User: The target is the surface-adhesin protein E-like domain-containing protein from a Nitrospirota bacterium.

Target sequence: MTRFILLTLCVLLMTSDACAKWTQSGENEGGILTHYVDRGTIRRTGHLTKMWALQNFAAAQASANNGKPFRSKKVRFEFDCRDEKHRLLASFWYAGLMGRGDIVDSGTTPGTWAPIIPDSVQETWWGIACKKK

Starting minibinder sequence: MSKEQLLYSLIVVALEYYDEFDEIKDKVSDKGEQKEKIKDLRKELKKEFSELLEKSGSKENFEAAKDNVLQVLKNNEAPDEMVEIAKEVFEDLL

Predicted complex (target, then binder):
């Protein structure tokens, strides 16, 4: 079974949380921010890997752009598995937890490559996306 | 579903399928098999866009999203073939 078929089926069911494959990858600041990955979204091309991740906020946050409240942020990252770098490709801010509810803001312009900072959430995500064997 | 919600949802789906397109191009060496997997990808993208169109209830808003979705793919360095697939799917549903 290809990951394409599984991803498509999950998208069909994303209006219910039963389809979401978010697994917790850690937390910061005693649970103020909890972060997750969707391993089914990992896509490798050469030494580069793309992955979707999600951040939950224990308290509602306000969008810097429009002031609208959000509780989670879904992010699309690219990782350089050879040179230990990352870049943010896209962000979507959701009114509810776990990517639920309305999307209240987005950023879809890819960022610049930056090194992986030790002990960061991005280092954890890099390790998952690049899967050391 | 608002105009903005539809647009953002279409963008999420387009980027997910672009990522799968890249993997197929990289990992599938047999050109016949690659062509078949891309044909399946197009079919599934159309299914996902069709479901968002139905949920939105607005062909007008769906049509209005097209140029923005295509531009996001281009800004994310999607190959012309992937951008064309997304364009064709929009056109098939309009």

All structures and outcomes here come from computed predictions, not from measurements.

In the first trial, is binding gained or reduced with Y to F at position 17 of the binder?

Expert: Neither; predicted binding is about unchanged. Neither ring makes a steady target contact from this spot in helix 1. The pose shifts, bringing binder L15 against target W52, while binder D26 loses its hydrogen bond to the backbone of target G46. The starting design remains the current lead.

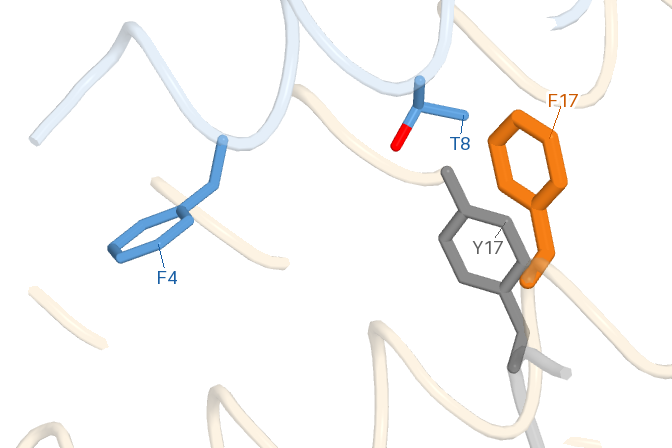
Y to F at position 17, with the old side chain gray, the new one orange, and target residues F4 and T8 blue. Throughout, dashed lines are the polar contacts of just the one model drawn; the description keeps to bonds found in a majority of the models.

User: Is Y to L at position 18 expected to enhance or reduce affinity?

Expert: It is expected to enhance it, and this variant becomes the current lead. In helix 1, Y18 only grazes target K50 and R76, and leucine grazes just R76. Nearby, binder L15 gains packing against target W52 and binder D19 gains a hydrogen bond to it. D19 gives up its packing and salt bridge with target K50, and binder D26 eases off target T45. The smaller side chain may help indirectly, letting its neighbours settle around W52.

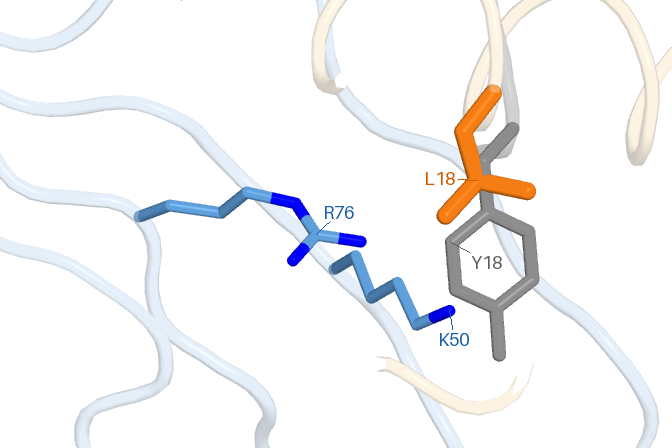
Y to L at position 18, with target K50 and R76.

User: Could D to L at position 26 weaken the interaction with the target?

Expert: Unlikely; it is predicted to stay similar. Binder D26, late in helix 1, only brushes target R44 and T45. Leucine rests against T45, but that added packing brings no clear benefit, so the edit is not kept.

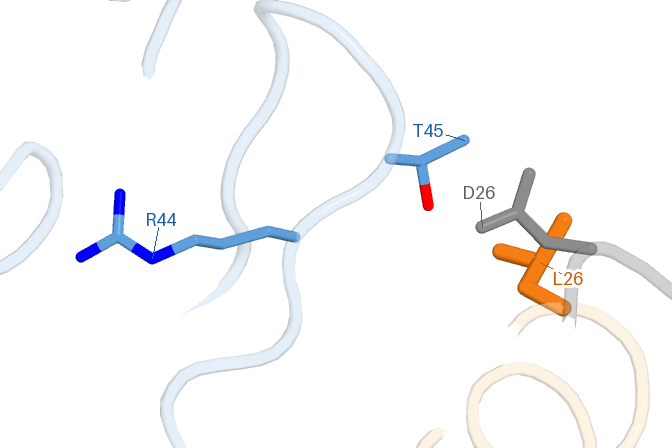
D to L at position 26, with target R44 and T45.

User: Is the variant with Y to F at position 8 better, worse, or the same as the current lead for binding?

Expert: About the same, by prediction. Binder Y8 in helix 1 lies across target I103, D105 and S106. Phenylalanine keeps those contacts and adds target V104, suggesting that the hydroxyl is dispensable. The current lead keeps its tyrosine.

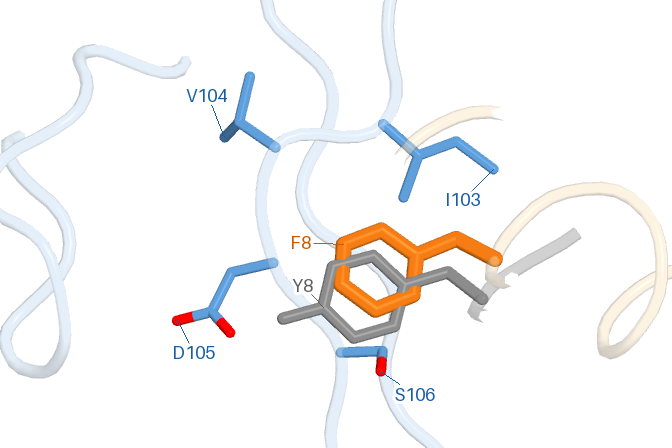
Y to F at position 8, with target I103, V104, D105 and S106.

User: Does D to I at position 19 retain, exceed, or fall short of the current lead's binding?

Expert: It is predicted to fall far short. Binder D19 in helix 1 hydrogen-bonds to target W52 and forms a salt bridge with target R76. Isoleucine can do neither, and the variant has no reliable modelled placement on the target. Losing a carboxylate that suits this basic patch is a plausible cause. D19 stays.

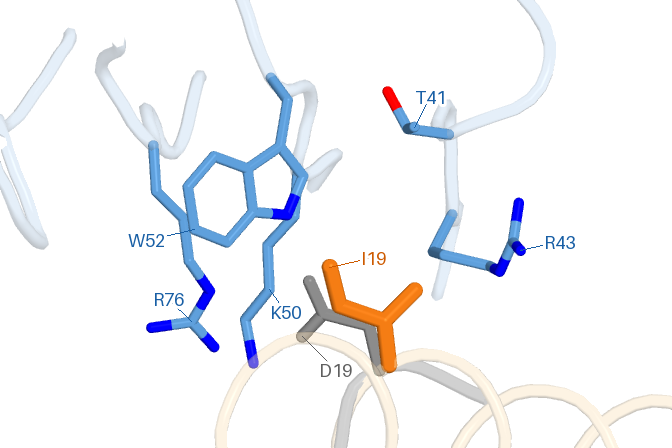
D to I at position 19, overlaid on the earlier design's pose, with target R43, K50, W52 and R76.

User: Is binding gained or reduced with L to Y at position 15?

Expert: Greatly reduced, in the prediction. Binder L15, midway along helix 1, nestles against target W52, R76 and F92. Tyrosine keeps W52 and F92, reaches target A90 and hydrogen-bonds to the backbone of target T108. But the pose shifts: binder E16 leaves W52, and binder N76 in helix 3 loses its hydrogen bonds to target R76 and the T108 backbone. The ring seems too bulky for this site, and the edit is dropped.

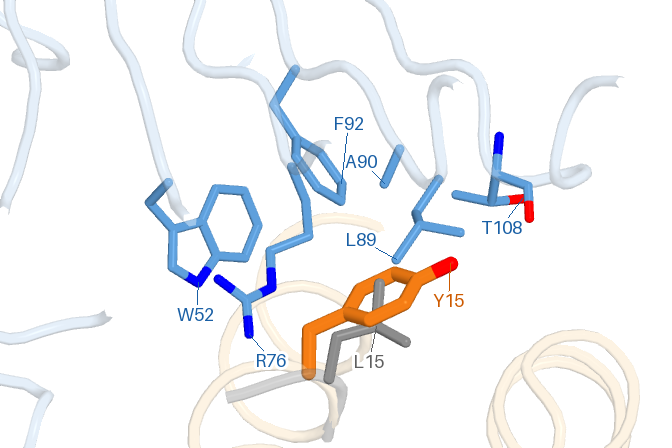
L to Y at position 15, with target W52, R76, A90, F92 and T108.

User: Is V to D at position 12 expected to be affinity-enhancing or affinity-reducing?

Expert: Expected to be strongly reducing. Binder V12 in helix 1 sits against target F92. Aspartate touches target F92 and I103, forms a salt bridge with target K74 and hydrogen-bonds to target Y94, while the pose shifts and binder I11 meets target T108. These extra contacts may not repay the cost of pulling a charge out of water and onto a nonpolar patch. V12 stays.

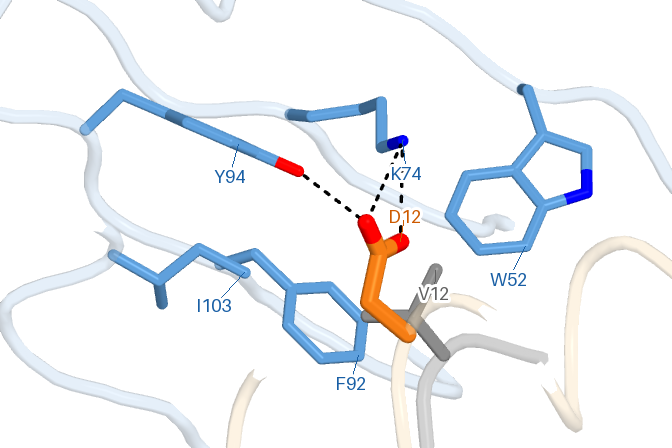
V to D at position 12, with target K74, F92, Y94 and I103.

User: Could D to A at position 26 weaken the interaction?

Expert: Unlikely; modelled binding stays similar. Alanine settles against target T45, which the aspartate only skims. Binder D19 trades its hydrogen bond to target W52 for a salt bridge with target K50, and binder E23 gains a hydrogen bond to the backbone of target R44. The acid at position 26 appears unnecessary, but the current lead stands.

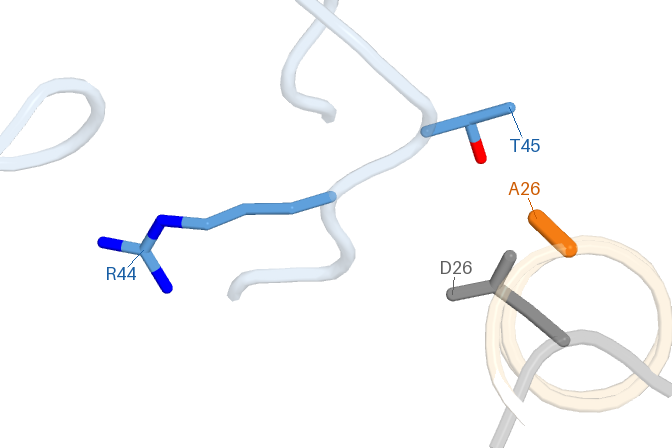
D to A at position 26, with target R44 and T45.

User: Is K to W at position 27 better, worse, or the same for binding the target?

Expert: Far worse, by prediction. Binder K27 in helix 1 makes only glancing contact with target R44, yet the tryptophan variant cannot be placed on the target with confidence. So slight a contact does not explain so large a drop. The lysine stays.

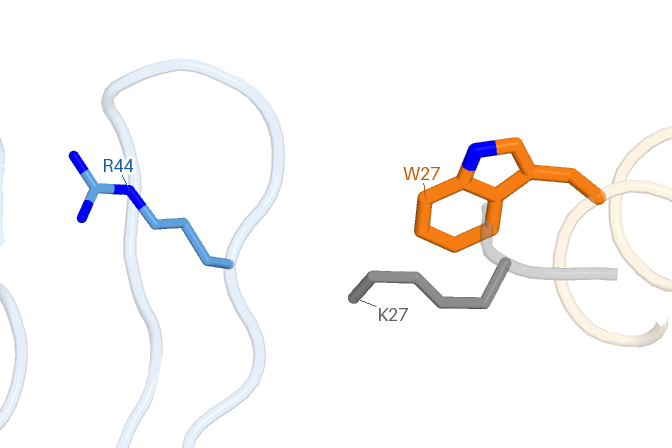
K to W at position 27, overlaid on the earlier design's pose, with target R44.

User: Determine whether Q to N at position 5 retains, exceeds, or falls short of the current lead's binding.

Expert: It is predicted to exceed it, and the edit joins L18 in the current lead. Binder Q5, early in helix 1, lies against target D102 and I103 and hydrogen-bonds to the I103 backbone. Asparagine gives up the I103 packing, keeps the other contacts and adds a hydrogen bond to D102. Being one carbon shorter probably positions its amide to reach both partners.

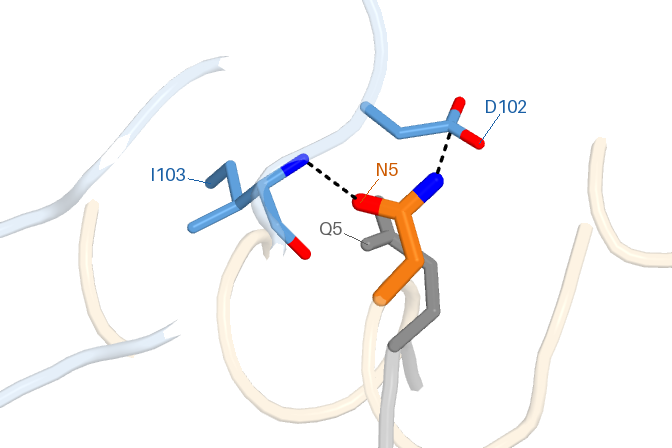
Q to N at position 5, with target D102 and I103.

User: Is binding gained or reduced with Y to A at position 8?

Expert: Neither; computed binding is about unchanged. The tyrosine spans target I103 through S106, whereas alanine reaches only I103. Binder E20 also gains a salt bridge with target R43. Either that compensates, or the ring contributes less than its broad footprint suggests. The edit is not carried forward.

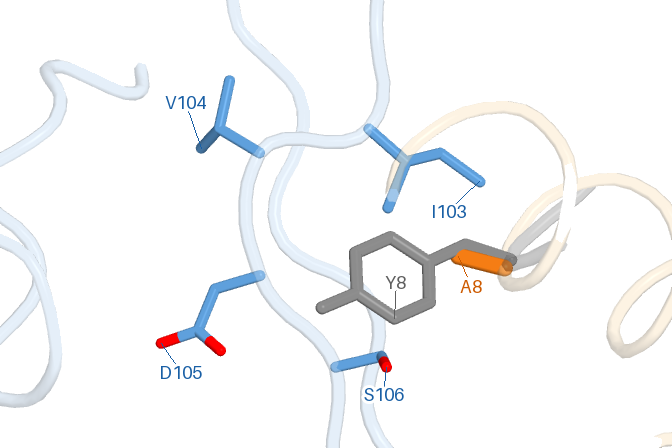
Y to A at position 8, with target I103 through S106.

User: Is N to H at position 5 expected to enhance or reduce affinity?

Expert: It is expected to do neither. Histidine keeps the hydrogen bond to the target I103 backbone and leans on both I103 and D102, but loses the hydrogen bond to D102. Elsewhere, binder D19 exchanges its bond to target W52 for packing against target K50, and binder E23 and K27 engage target R44. These changes seem to balance, and N5 stays.

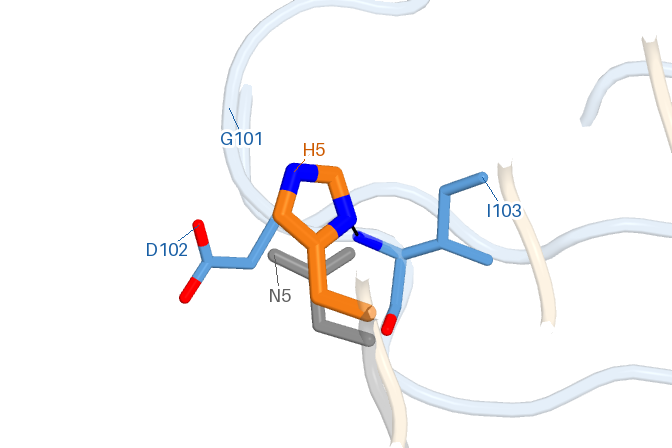
N to H at position 5, with target G101, D102 and I103.

User: Could Y to E at position 8 weaken the interaction?

Expert: Yes, it is predicted to weaken it greatly. Glutamate still touches target I103 and S106, even hydrogen-bonding to S106, but lacks the tyrosine's contacts with target V104 and D105. Binder L15 also comes off target F92, and binder D19 loses its bond to target W52. Since alanine is tolerated, the missing ring is a less likely cause than a negative charge near target D105. Y8 stays.

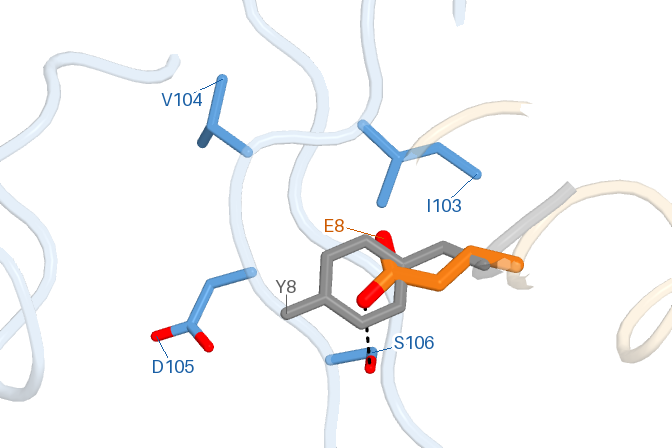
Y to E at position 8, with target I103 through S106.

User: Is D to Q at position 26 better, worse, or the same as the current lead?

Expert: About the same in predicted binding. In the current lead, binder D26 rests on target T45, and glutamine does likewise. Together with leucine and alanine, this suggests a position fairly indifferent to side-chain chemistry. The edit is not kept.

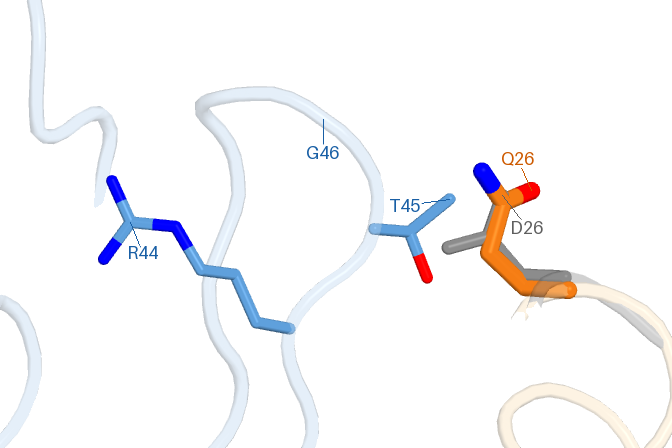
D to Q at position 26, with target R44, T45 and G46.

User: Does I to R at position 11 retain, exceed, or fall short of the current lead's binding?

Expert: It exceeds it in the prediction, and becomes the current lead. Binder I11 in helix 1 presses against target F92. Arginine preserves that contact and adds a hydrogen bond to target S106. Binder V12 also gains target W52, and binder E20 forms a salt bridge with target R43. Arginine plausibly fits because its hydrocarbon stem can cover the ring while its tip reaches a polar partner.

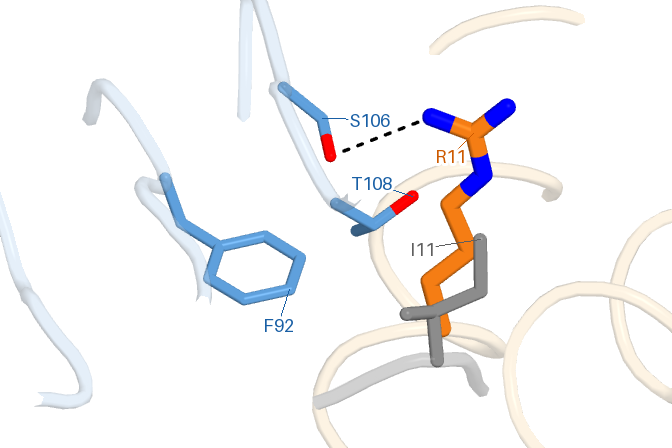
I to R at position 11, with target F92, S106 and T108.

User: Is binding gained or reduced with L to W at position 15?

Expert: Predicted binding is sharply reduced. Tryptophan keeps leucine's contacts with target W52, R76 and F92 and adds target L89 and A90. The pose shifts, however: although binder V12 picks up target I103, both it and binder E16 lose W52, and binder N5 loses its hydrogen bond to target D102. As with tyrosine, a large ring seems to push the helix out of place. L15 stays.

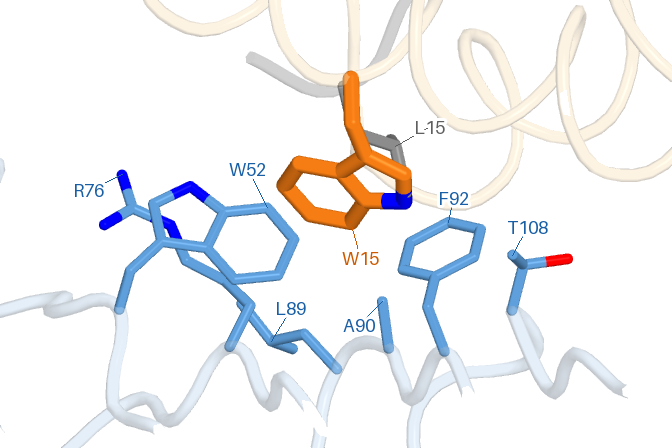
L to W at position 15, with target W52, R76, L89, A90 and F92.

User: Is E to Y at position 16 expected to be affinity-enhancing or affinity-reducing?

Expert: Expected to be neither. Binder E16 in helix 1 lies against target W52 and forms a salt bridge with target K74, while tyrosine only brushes target T41 and W52. The glutamate's contacts apparently add little overall. The current lead is unchanged.

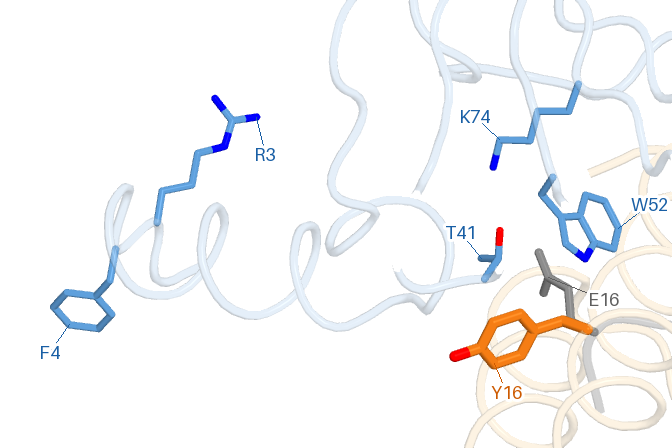
E to Y at position 16, with target T41, W52 and K74.

User: Could L to Y at position 15 weaken the interaction now that the binder carries N5 and R11?

Expert: Yes, a large weakening is predicted again. Tyrosine keeps leucine's partners, adds target A90 and T108, and hydrogen-bonds to the backbones of target L89 and T108. The pose shifts and binder E44 meets target L12, but binder V12 and E16 leave target W52, and E16 loses its salt bridge with target K74. The ring again appears to gain contacts at its neighbours' expense, so the edit is dropped.

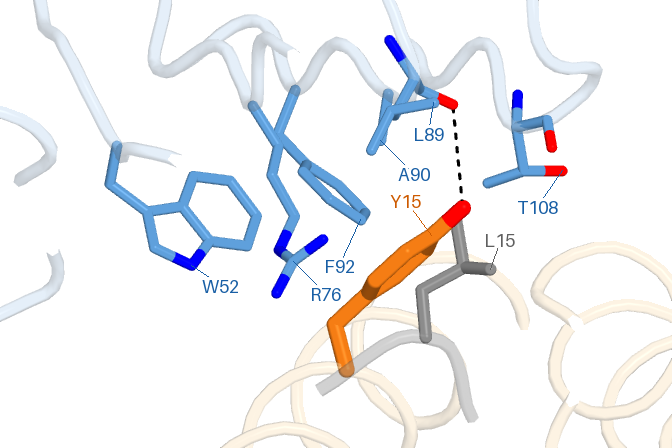
L to Y at position 15, with target W52, R76, L89, A90, F92 and T108.

User: Which design is best overall, and what does this target want from a binder?

Expert: The best combines Y to L at position 18, Q to N at position 5 and I to R at position 11. It is predicted to bind far better than the start, with a confidently modelled interface.

Final sequence: MSKENLLYSLRVVALEYLDEFDEIKDKVSDKGEQKEKIKDLRKELKKEFSELLEKSGSKENFEAAKDNVLQVLKNNEAPDEMVEIAKEVFEDLL

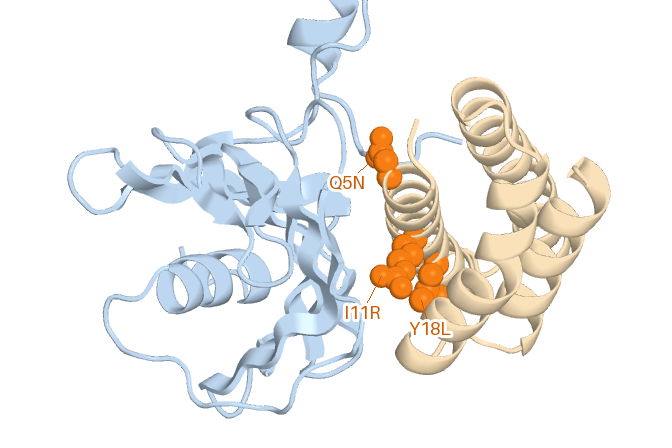
The whole final complex, with the target pale blue, the binder pale orange, and side chains that differ from the start as orange spheres.

The predictions favor a helix laid across the target's strands, centred on target W52, R76 and F92. That centre suits modest nonpolar side chains, binder V12 and L15, alongside an acid, binder D19, that reaches W52 and R76. Binder V72, N76 and E77 add contacts around target T108, R76 and R87, though no trial edits them.

Around the centre, the predictions favor arginine at binder position 11 to span target F92 and S106, asparagine or histidine at 5 to bond with the target I103 backbone, and leucine over tyrosine at 18. Position 8 accepts tyrosine, phenylalanine or alanine, 16 accepts glutamate or tyrosine, and 26 tolerates every residue tried.

They disfavor large aromatic rings at binder position 15, acids at 8 or 12, isoleucine in place of the acid at 19, and tryptophan at 27. Extra contacts from one side chain are a poor guide when the rest of the binder has to shift to make room for them.